User: The target is a helix-turn-helix transcriptional regulator from Streptomyces.

Target sequence: MTSPSSSVQEARRALGKRLSEIRLEAGLTKRALANSLGWHESKCSRFESGTRPPSERDLRAWVLLAVHRARSRISSRRPGASRACTSSGAGWSAPA

Starting binder sequence: MKISKKEKKALKEIKKILISMIKLLKELIKELKGDNNPYLISFAKKIARIFRETFKKIAKALGDPEAAEEAEKLIEELEKIIKKKK

Computed backbone of the complex, before any changes:
């Protein structure tokens, strides 16, 4: 016997799964998304697990970040490529 | 598939959130007016499909076919805006 709230939990999980897919499509980990939005990582996890639905403000922030990241990818033309110019000697050795 | 008053209220809340998210995506895609931004276009198409599926489940659980129809309209509008971007 499932609990009386099984339909609600399914809907919350479905919403959370969709938020996860939006984040992943943007190339973001949960940690990266939370850090970018100034959230505790647990807030991201709760939204994605369906423990709690996000507010309208939270949705706006999530979507804005995802759209911004998608725009940045087209701007760089080589997503994830390092900044090295023709990159053979300049290597790894310059931490700030 | 019978739901309580409490469950019905919670599902209505989630429905409102999904509608708001679709509307927000429409506004953001319009604003970006990216010349030829295939990542944004692909991203928005995937979101529209994902939300259509989720919303159908919620509307079915609520027994509210008009809500499902409303969400479908909003998603279709988003898809039209995406086509206009190219």
């Amino acid at each position: 016997m499932t609990s009386p709230s099984s339909s609600v939990q399914e809907a919350r999980r479905a919403l959370g799964k969709r938020l996860s897919e939006i984040r992943l499509e943007a190339g973001l980990t949960k940690r990266a998304l939370a850090n970018s939005l100034g959230w505790h990582e647990s807030k991201c996890s709760r939204f994605e697990s369906g423990t709690r639905p996000p507010s309208e403000r939270d949705l706006r922030a999530w979507v804005l970040l995802a759209v911004h990241r998608a725009r940045s990818r087209i701007s760089s033309r080589r997503p994830g490529a390092s900044r090295a110019c023709t990159s053979s000697g300049a290597g790894w050795s310059a931490p700030a | 598939m019978k739901i309580s008053k409490k469950e019905k209220k919670a599902l209505k809340e989630i429905k409102k959130i999904l509608i708001s998210m679709i509307k927000l995506l429409k506004e953001l895609i319009k604003e970006l007016k990216g010349d030829n931004n295939p990542y944004l276009i692909s991203f928005a198409k995937k979101i529209a499909r994902i939300f259509r599926e989720t919303f159908k489940k919620i509307a079915k659980a609520l027994g509210d076919p008009e809500a499902a129809e409303e969400a479908e309209k909003l998603i279709e509008e988003l898809e039209k805006i995406i086509k206009k971007k190219k």

Reply: All structures and binding effects here are computed predictions, not experimental measurements.

User: The first trial is L11→A/I17→L/N37→E, with positions 11 and 17 in the binder's first helix and 37 in the loop after it. What happens?

Reply: The starting design has no reliable placement on the target, so these residues have no known partners. The combination is predicted to be neutral. The binder still finds no definite position, and the starting sequence stays.

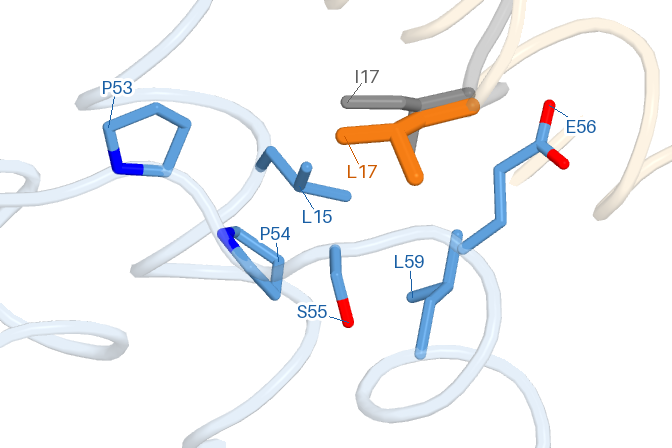
Binder change I17→L near target L15, P53, P54 and E56, with the old side chain gray, the new one orange and target residues blue. Each close-up shows one of several predicted models, with close polar atoms joined by dashes; the discussion ignores those that don't recur across predictions.

User: What about E7→L/L24→E/E27→I, all in the first helix?

Reply: Again, the old residues have no contacts that can be trusted. This variant underperforms the start in silico and is dropped. It too lacks a dependable pose, so contacts cannot explain the decline.

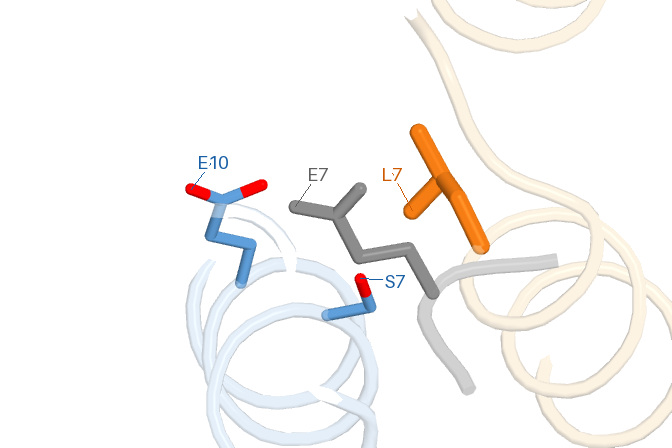
Binder change E7→L near target S7 and E10, with the old binder overlaid on the new pose.

User: And I17→W alone?

Reply: I17 has no established partner. With tryptophan, the modelled interaction stays about as strong, and the change is not kept. W17 does lie against target R12, L15, P53 and P54. A broad ring can cover such a patch, but that apparently is not enough to improve the design.

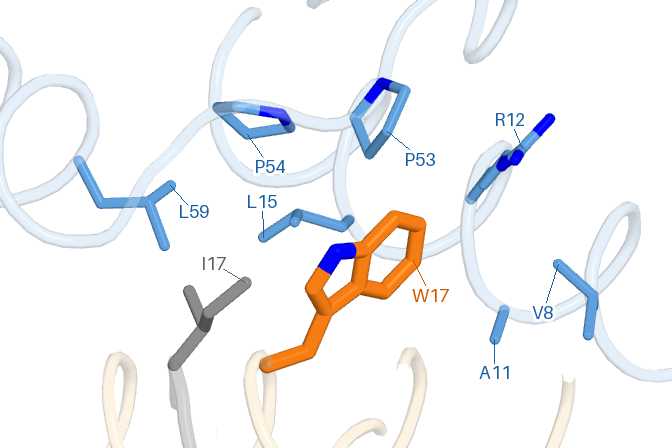
Binder change I17→W among target R12, L15, P53 and P54.

User: How does L11→E/M21→R/L40→F fare?

Reply: L11 and M21 are in the first helix and L40 in the second, none with a defined target contact. The variant is expected to be a weaker binder and is set aside. Its placement remains uncertain. Replacing hydrophobic residues with charged ones might disturb the binder's own packing, but that is a guess.

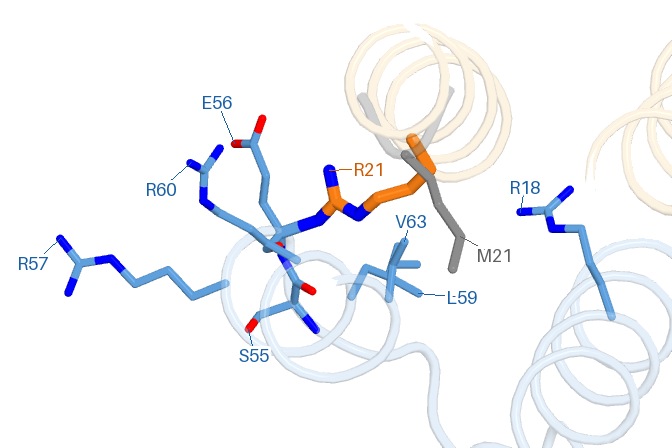
Binder change M21→R near target R18, E56, L59, R60 and V63.

User: What does A61→V do, at the far end of the second helix?

Reply: A61 has no assignable contact in the starting design. The modelled interaction gets much stronger, and this becomes the best design so far. The binder now takes a defined position, with V61 against target S7. Valine's extra methyl groups may help seat this end of the helix, though so small a contact does not fully explain so large a gain.

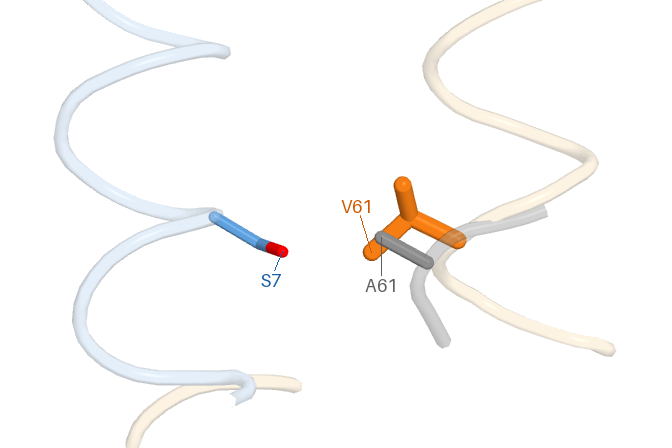
Binder change A61→V beside target S7.

User: On that design, what about E27→S in the first helix with F51→Y in the second?

Reply: Binder E27 forms a salt bridge with target R60 and rests on L64, while binder F51 lies against target I22. Changing both is predicted to be deleterious, so both stay as they were. S27 holds no lasting contact, and Y51 only grazes target I22 and V63. Serine lacks the reach and charge to pair with arginine, and tyrosine brings a hydroxyl to a hydrophobic patch. Either could be responsible.

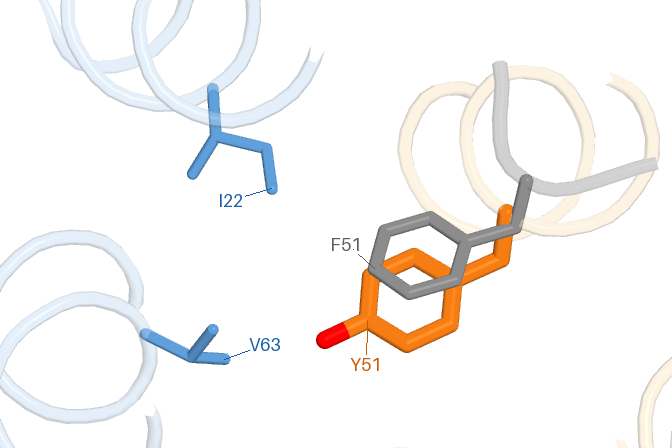
Binder change F51→Y near target I22 and V63.

User: How about F43→M/I50→H, both in the second helix?

Reply: Binder F43 covers target I22, E25, A26, A66 and A70, and binder I50 leans on target R18 and E21. The pair outperforms the best design so far in silico and is carried forward.

M43 keeps target E25, A26 and A70, gives up I22 and A66, and reaches V67. H50 keeps its neighbours, adds target I22 and E25, and hydrogen-bonds to E25. The first helix also adjusts: binder A10, S20 and L24 gain target V8, E56 and R60 respectively, while A10, I14 and I17 lose P4, S7 and A11. A polar ring plausibly suits the charged patch better than isoleucine, and flexible methionine may fit more easily, but their effects cannot be separated.

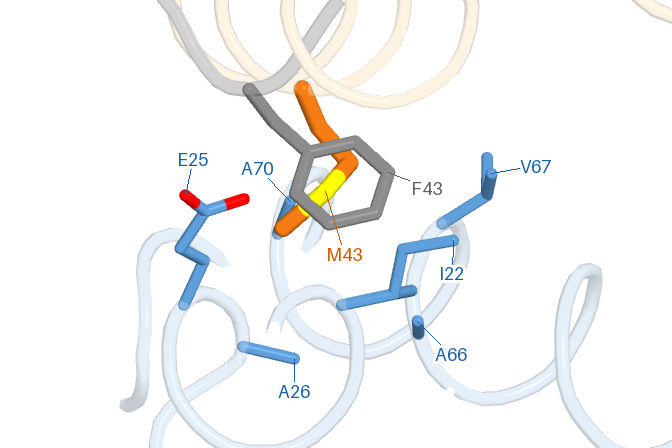
Binder change F43→M among target I22, E25, A26, A66, V67 and A70.

User: What comes of I29→R in the first helix with T54→V in the second?

Reply: Binder I29 has no persistent target contact, and T54 sits on target L15. The new design is expected to be a stronger binder, and both changes are kept. R29 also stays off the target. V54 touches target R18 as well as L15, and binder K57 gains target A11. Swapping threonine's hydroxyl for a methyl probably suits leucine and the hydrocarbon stem of arginine, although R29 could contribute indirectly.

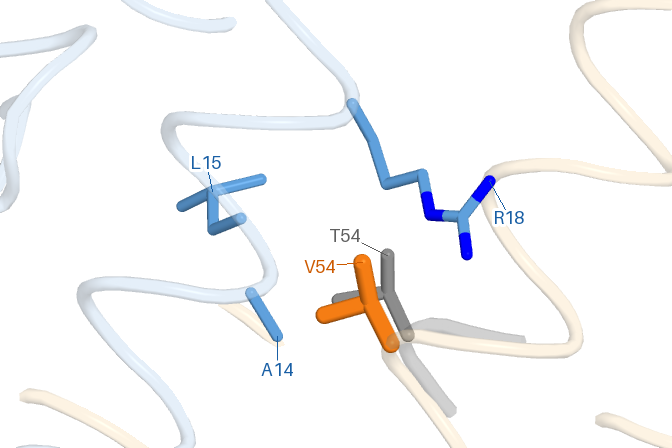
Binder change T54→V near target A14, L15 and R18.

User: Does K23→R in the first helix matter?

Reply: K23 makes no regular contact with the target. The change is predicted to be neutral, and lysine stays. R23 does form a salt bridge with target E56, but an exposed ion pair may gain little over leaving both charges in water.

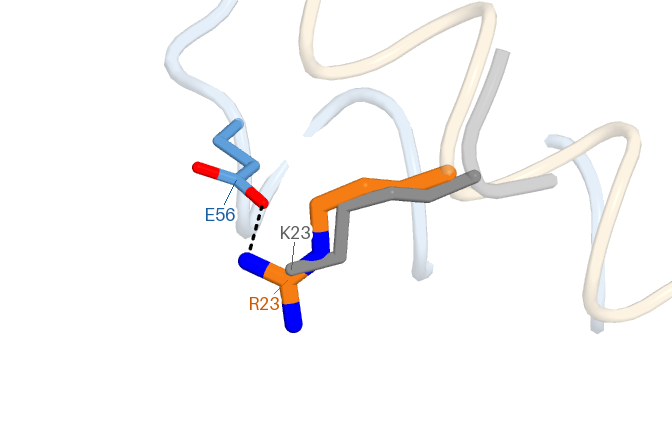
Binder change K23→R beside target E56.

User: And I47→V, in the middle of the second helix?

Reply: Binder I47 nestles against target I22 and V63. The variant performs about equally in silico and is not adopted. V47 keeps both partners, suggesting that a slightly smaller branched side chain suffices. Elsewhere, binder E31 trades its salt bridge with target R71 for a hydrogen bond to H68, and binder N37 loses target R71 and I74, with no clear net effect.

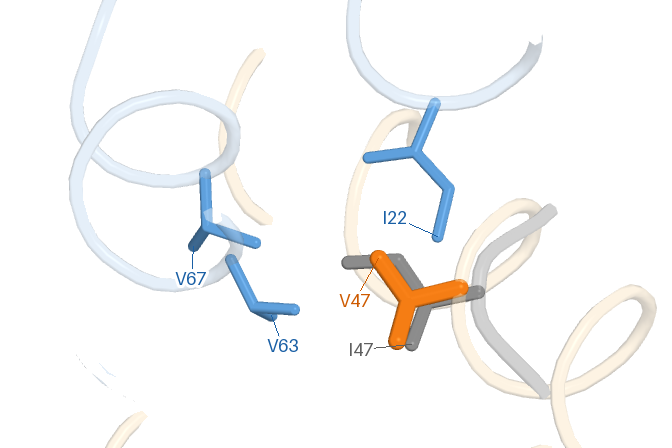
Binder change I47→V near target I22, V63 and V67.

User: What happens with E31→D/N37→E, at the end of the first helix and in the loop?

Reply: Binder E31 pairs with the charge of target R71. Binder N37 hydrogen-bonds to that arginine's backbone and touches target I74. The modelled interaction gets much weaker, and the pair is discarded.

D31 has no stable partner, and E37 merely brushes target R71. Binder Y39 also loses target R73, and K57 loses A11. Aspartate may be too short for the salt bridge, and glutamate cannot donate a hydrogen bond as asparagine can. N37→E was part of a neutral combination earlier, but that design had no defined interface to disrupt.

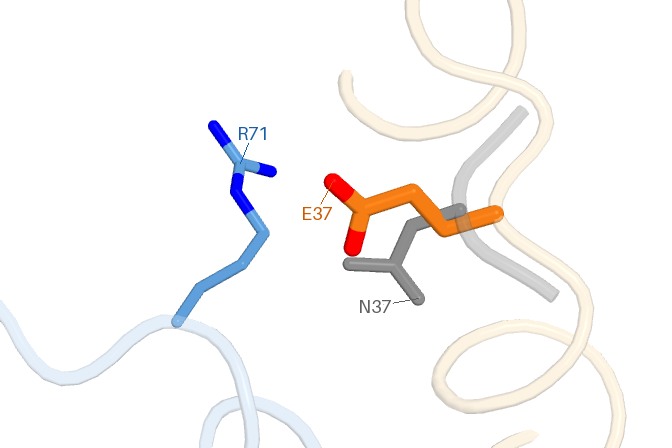
Binder change N37→E beside target R71, with the old binder overlaid on the new pose.

User: How does E13→Q/Y39→N/K57→V turn out?

Reply: Binder E13, in the first helix, only skims target R12 and P53. In the second helix, Y39 lies on target A70, R73 and I74, and K57 on A11 and A14. Together the changes are predicted to be beneficial, and all three enter the best design so far.

Q13 settles on target P53, N39 hydrogen-bonds to the backbone of target A70, and V57 adds target E10 to its alanine partners. Binder N37 loses target I74. Valine may match the small alanines better than lysine, and the backbone bond may compensate for the lost ring, but no change is tested alone.

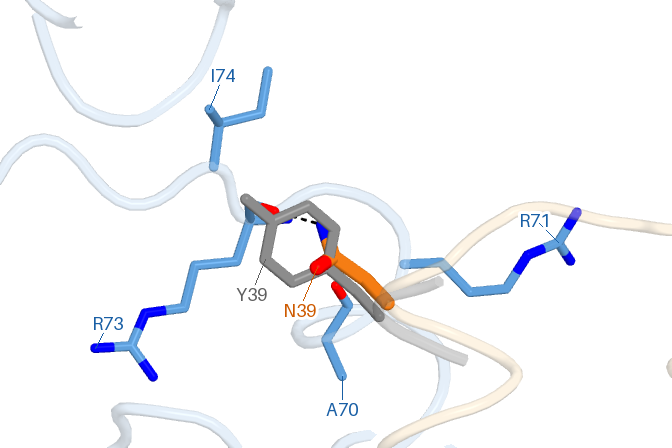
Binder change Y39→N near target A70, R71, R73 and I74.

User: What about E7→D/I58→F/E69→A, one in each helix?

Reply: Binder E7 touches target S5, while I58 and E69 have no consistent target partners. Predicted binding is essentially unchanged, so none is retained. D7 hydrogen-bonds to target S5 and touches P4, F58 reaches target A11 and L15, and A69 stays clear. Binder V61 loses target V8, so the gains may be offset by poorer packing nearby.

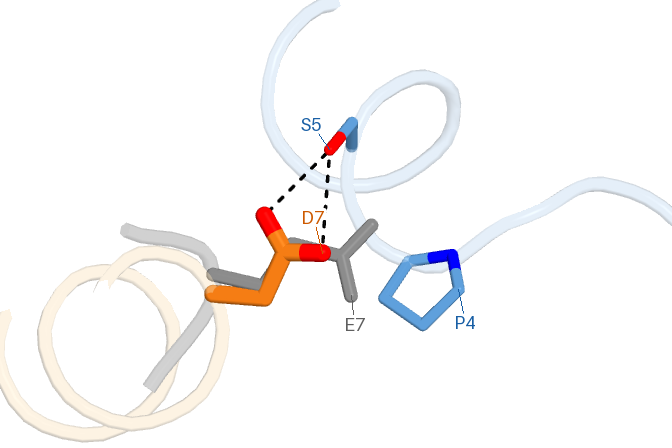
Binder change E7→D near target P4 and S5.

User: And S20→R/L24→Y, a turn apart on the first helix?

Reply: Binder S20 rests on target E56, and L24 fits among target L59, R60, V63 and L64. This variant is expected to be a far weaker binder and is not kept.

R20 forms a salt bridge with target E56, but Y24 retains only R60 and V63. Binder I17, E31 and V57 lose target L15, R71 and A11 respectively, while L40 gains V67 and M43 gains A66. Such scattered differences suggest that the binder shifts, perhaps because of the long arginine, tyrosine's hydroxyl near hydrophobic residues, or both.

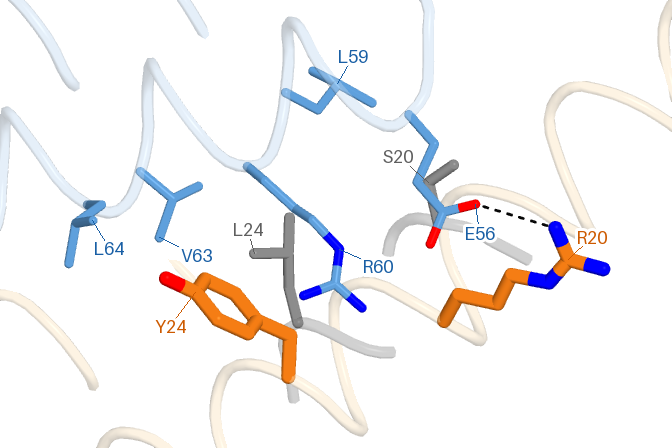
Binder changes L24→Y and S20→R near target E56, L59, R60, V63 and L64.

User: What of L24→F together with K60→R in the second helix?

Reply: Binder L24 again starts among target L59, R60, V63 and L64, and binder K60 forms a salt bridge with target E10. The pair is predicted to be neutral, leaving the best design so far in place.

The new arginine preserves that bridge, and F24 touches only target V63 and L64. Binder F51 gains target I22, while L28 loses V67. A ring thus seems tolerable at position 24, so the previous trial's loss is probably not due to ring size alone.

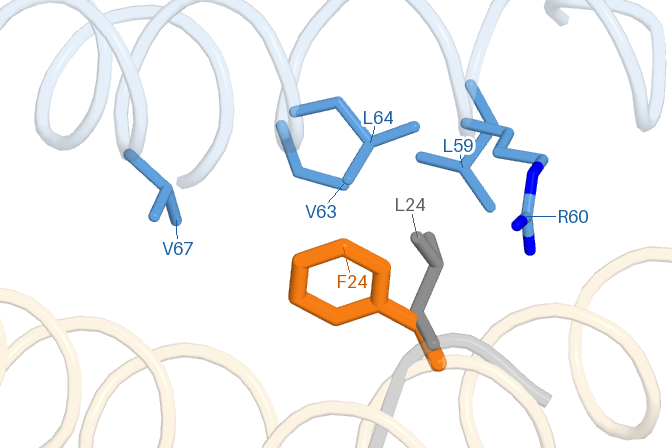
Binder change L24→F near target L59, R60, V63, L64 and V67.

User: What does A10→G do in the first helix?

Reply: Binder A10 sets its methyl against target V8. The modelled interaction gets neither stronger nor weaker, and alanine stays. G10 hardly reaches target V8, while binder I14 gains target A11 and N39 packs against A70. The methyl may be dispensable, or those contacts may compensate.

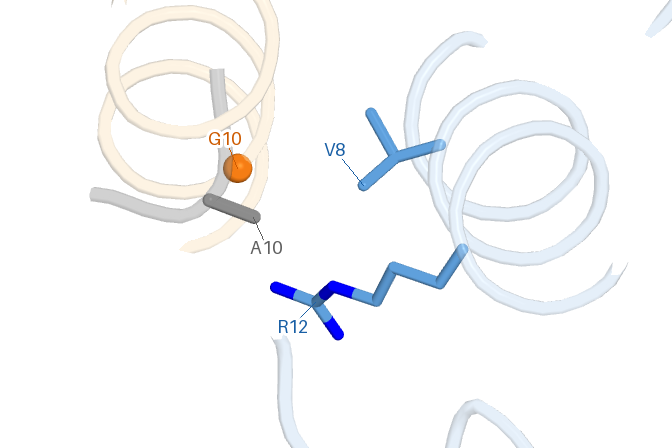
Binder change A10→G near target V8 and R12.

User: Which design is best overall, and what does this target want?

Reply: The best carries E13→Q/I29→R/Y39→N/F43→M/I50→H/T54→V/K57→V/A61→V. It has a confidently modelled interface and is expected to be a far stronger binder than the start.

Final sequence: MKISKKEKKALKQIKKILISMIKLLKELRKELKGDNNPNLISMAKKIARHFREVFKVIAKVLGDPEAAEEAEKLIEELEKIIKKKK

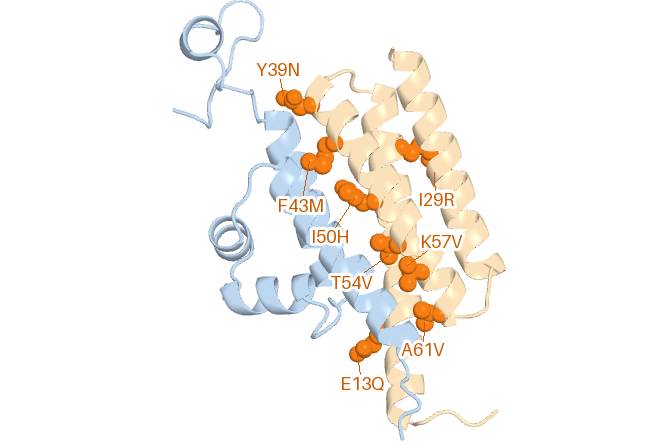
The final complex, with the target pale blue, the binder pale orange and side chains that differ from the start as orange spheres.

The predictions favor two binder helices presenting a mostly hydrophobic face. On the second, valines at 54, 57 and 61 follow the target helix from R18 and L15 back to S7, with V61 the only change shown to help on its own. Binder M43, I47 and F51 cover target A26, I22 and V63, and valine also serves at 47. On the first helix, binder I17, L24 and L28 meet target L15, L59, V63, L64 and V67.

Around this face, the models favor well-matched polar groups: binder H50 hydrogen-bonding to target R18, E21 and E25, glutamates at 27 and 31 for target R60 and R71, a positive charge at 60 for target E10, and asparagines at 37 and 39 for the backbone of target R71 and A70.

The predictions disfavor shortening those glutamates, making position 37 acidic, or putting tyrosine at 24 or 51, although each was tried only alongside other changes. Extra contacts, such as those from W17 or R23, do not by themselves bring a predicted gain.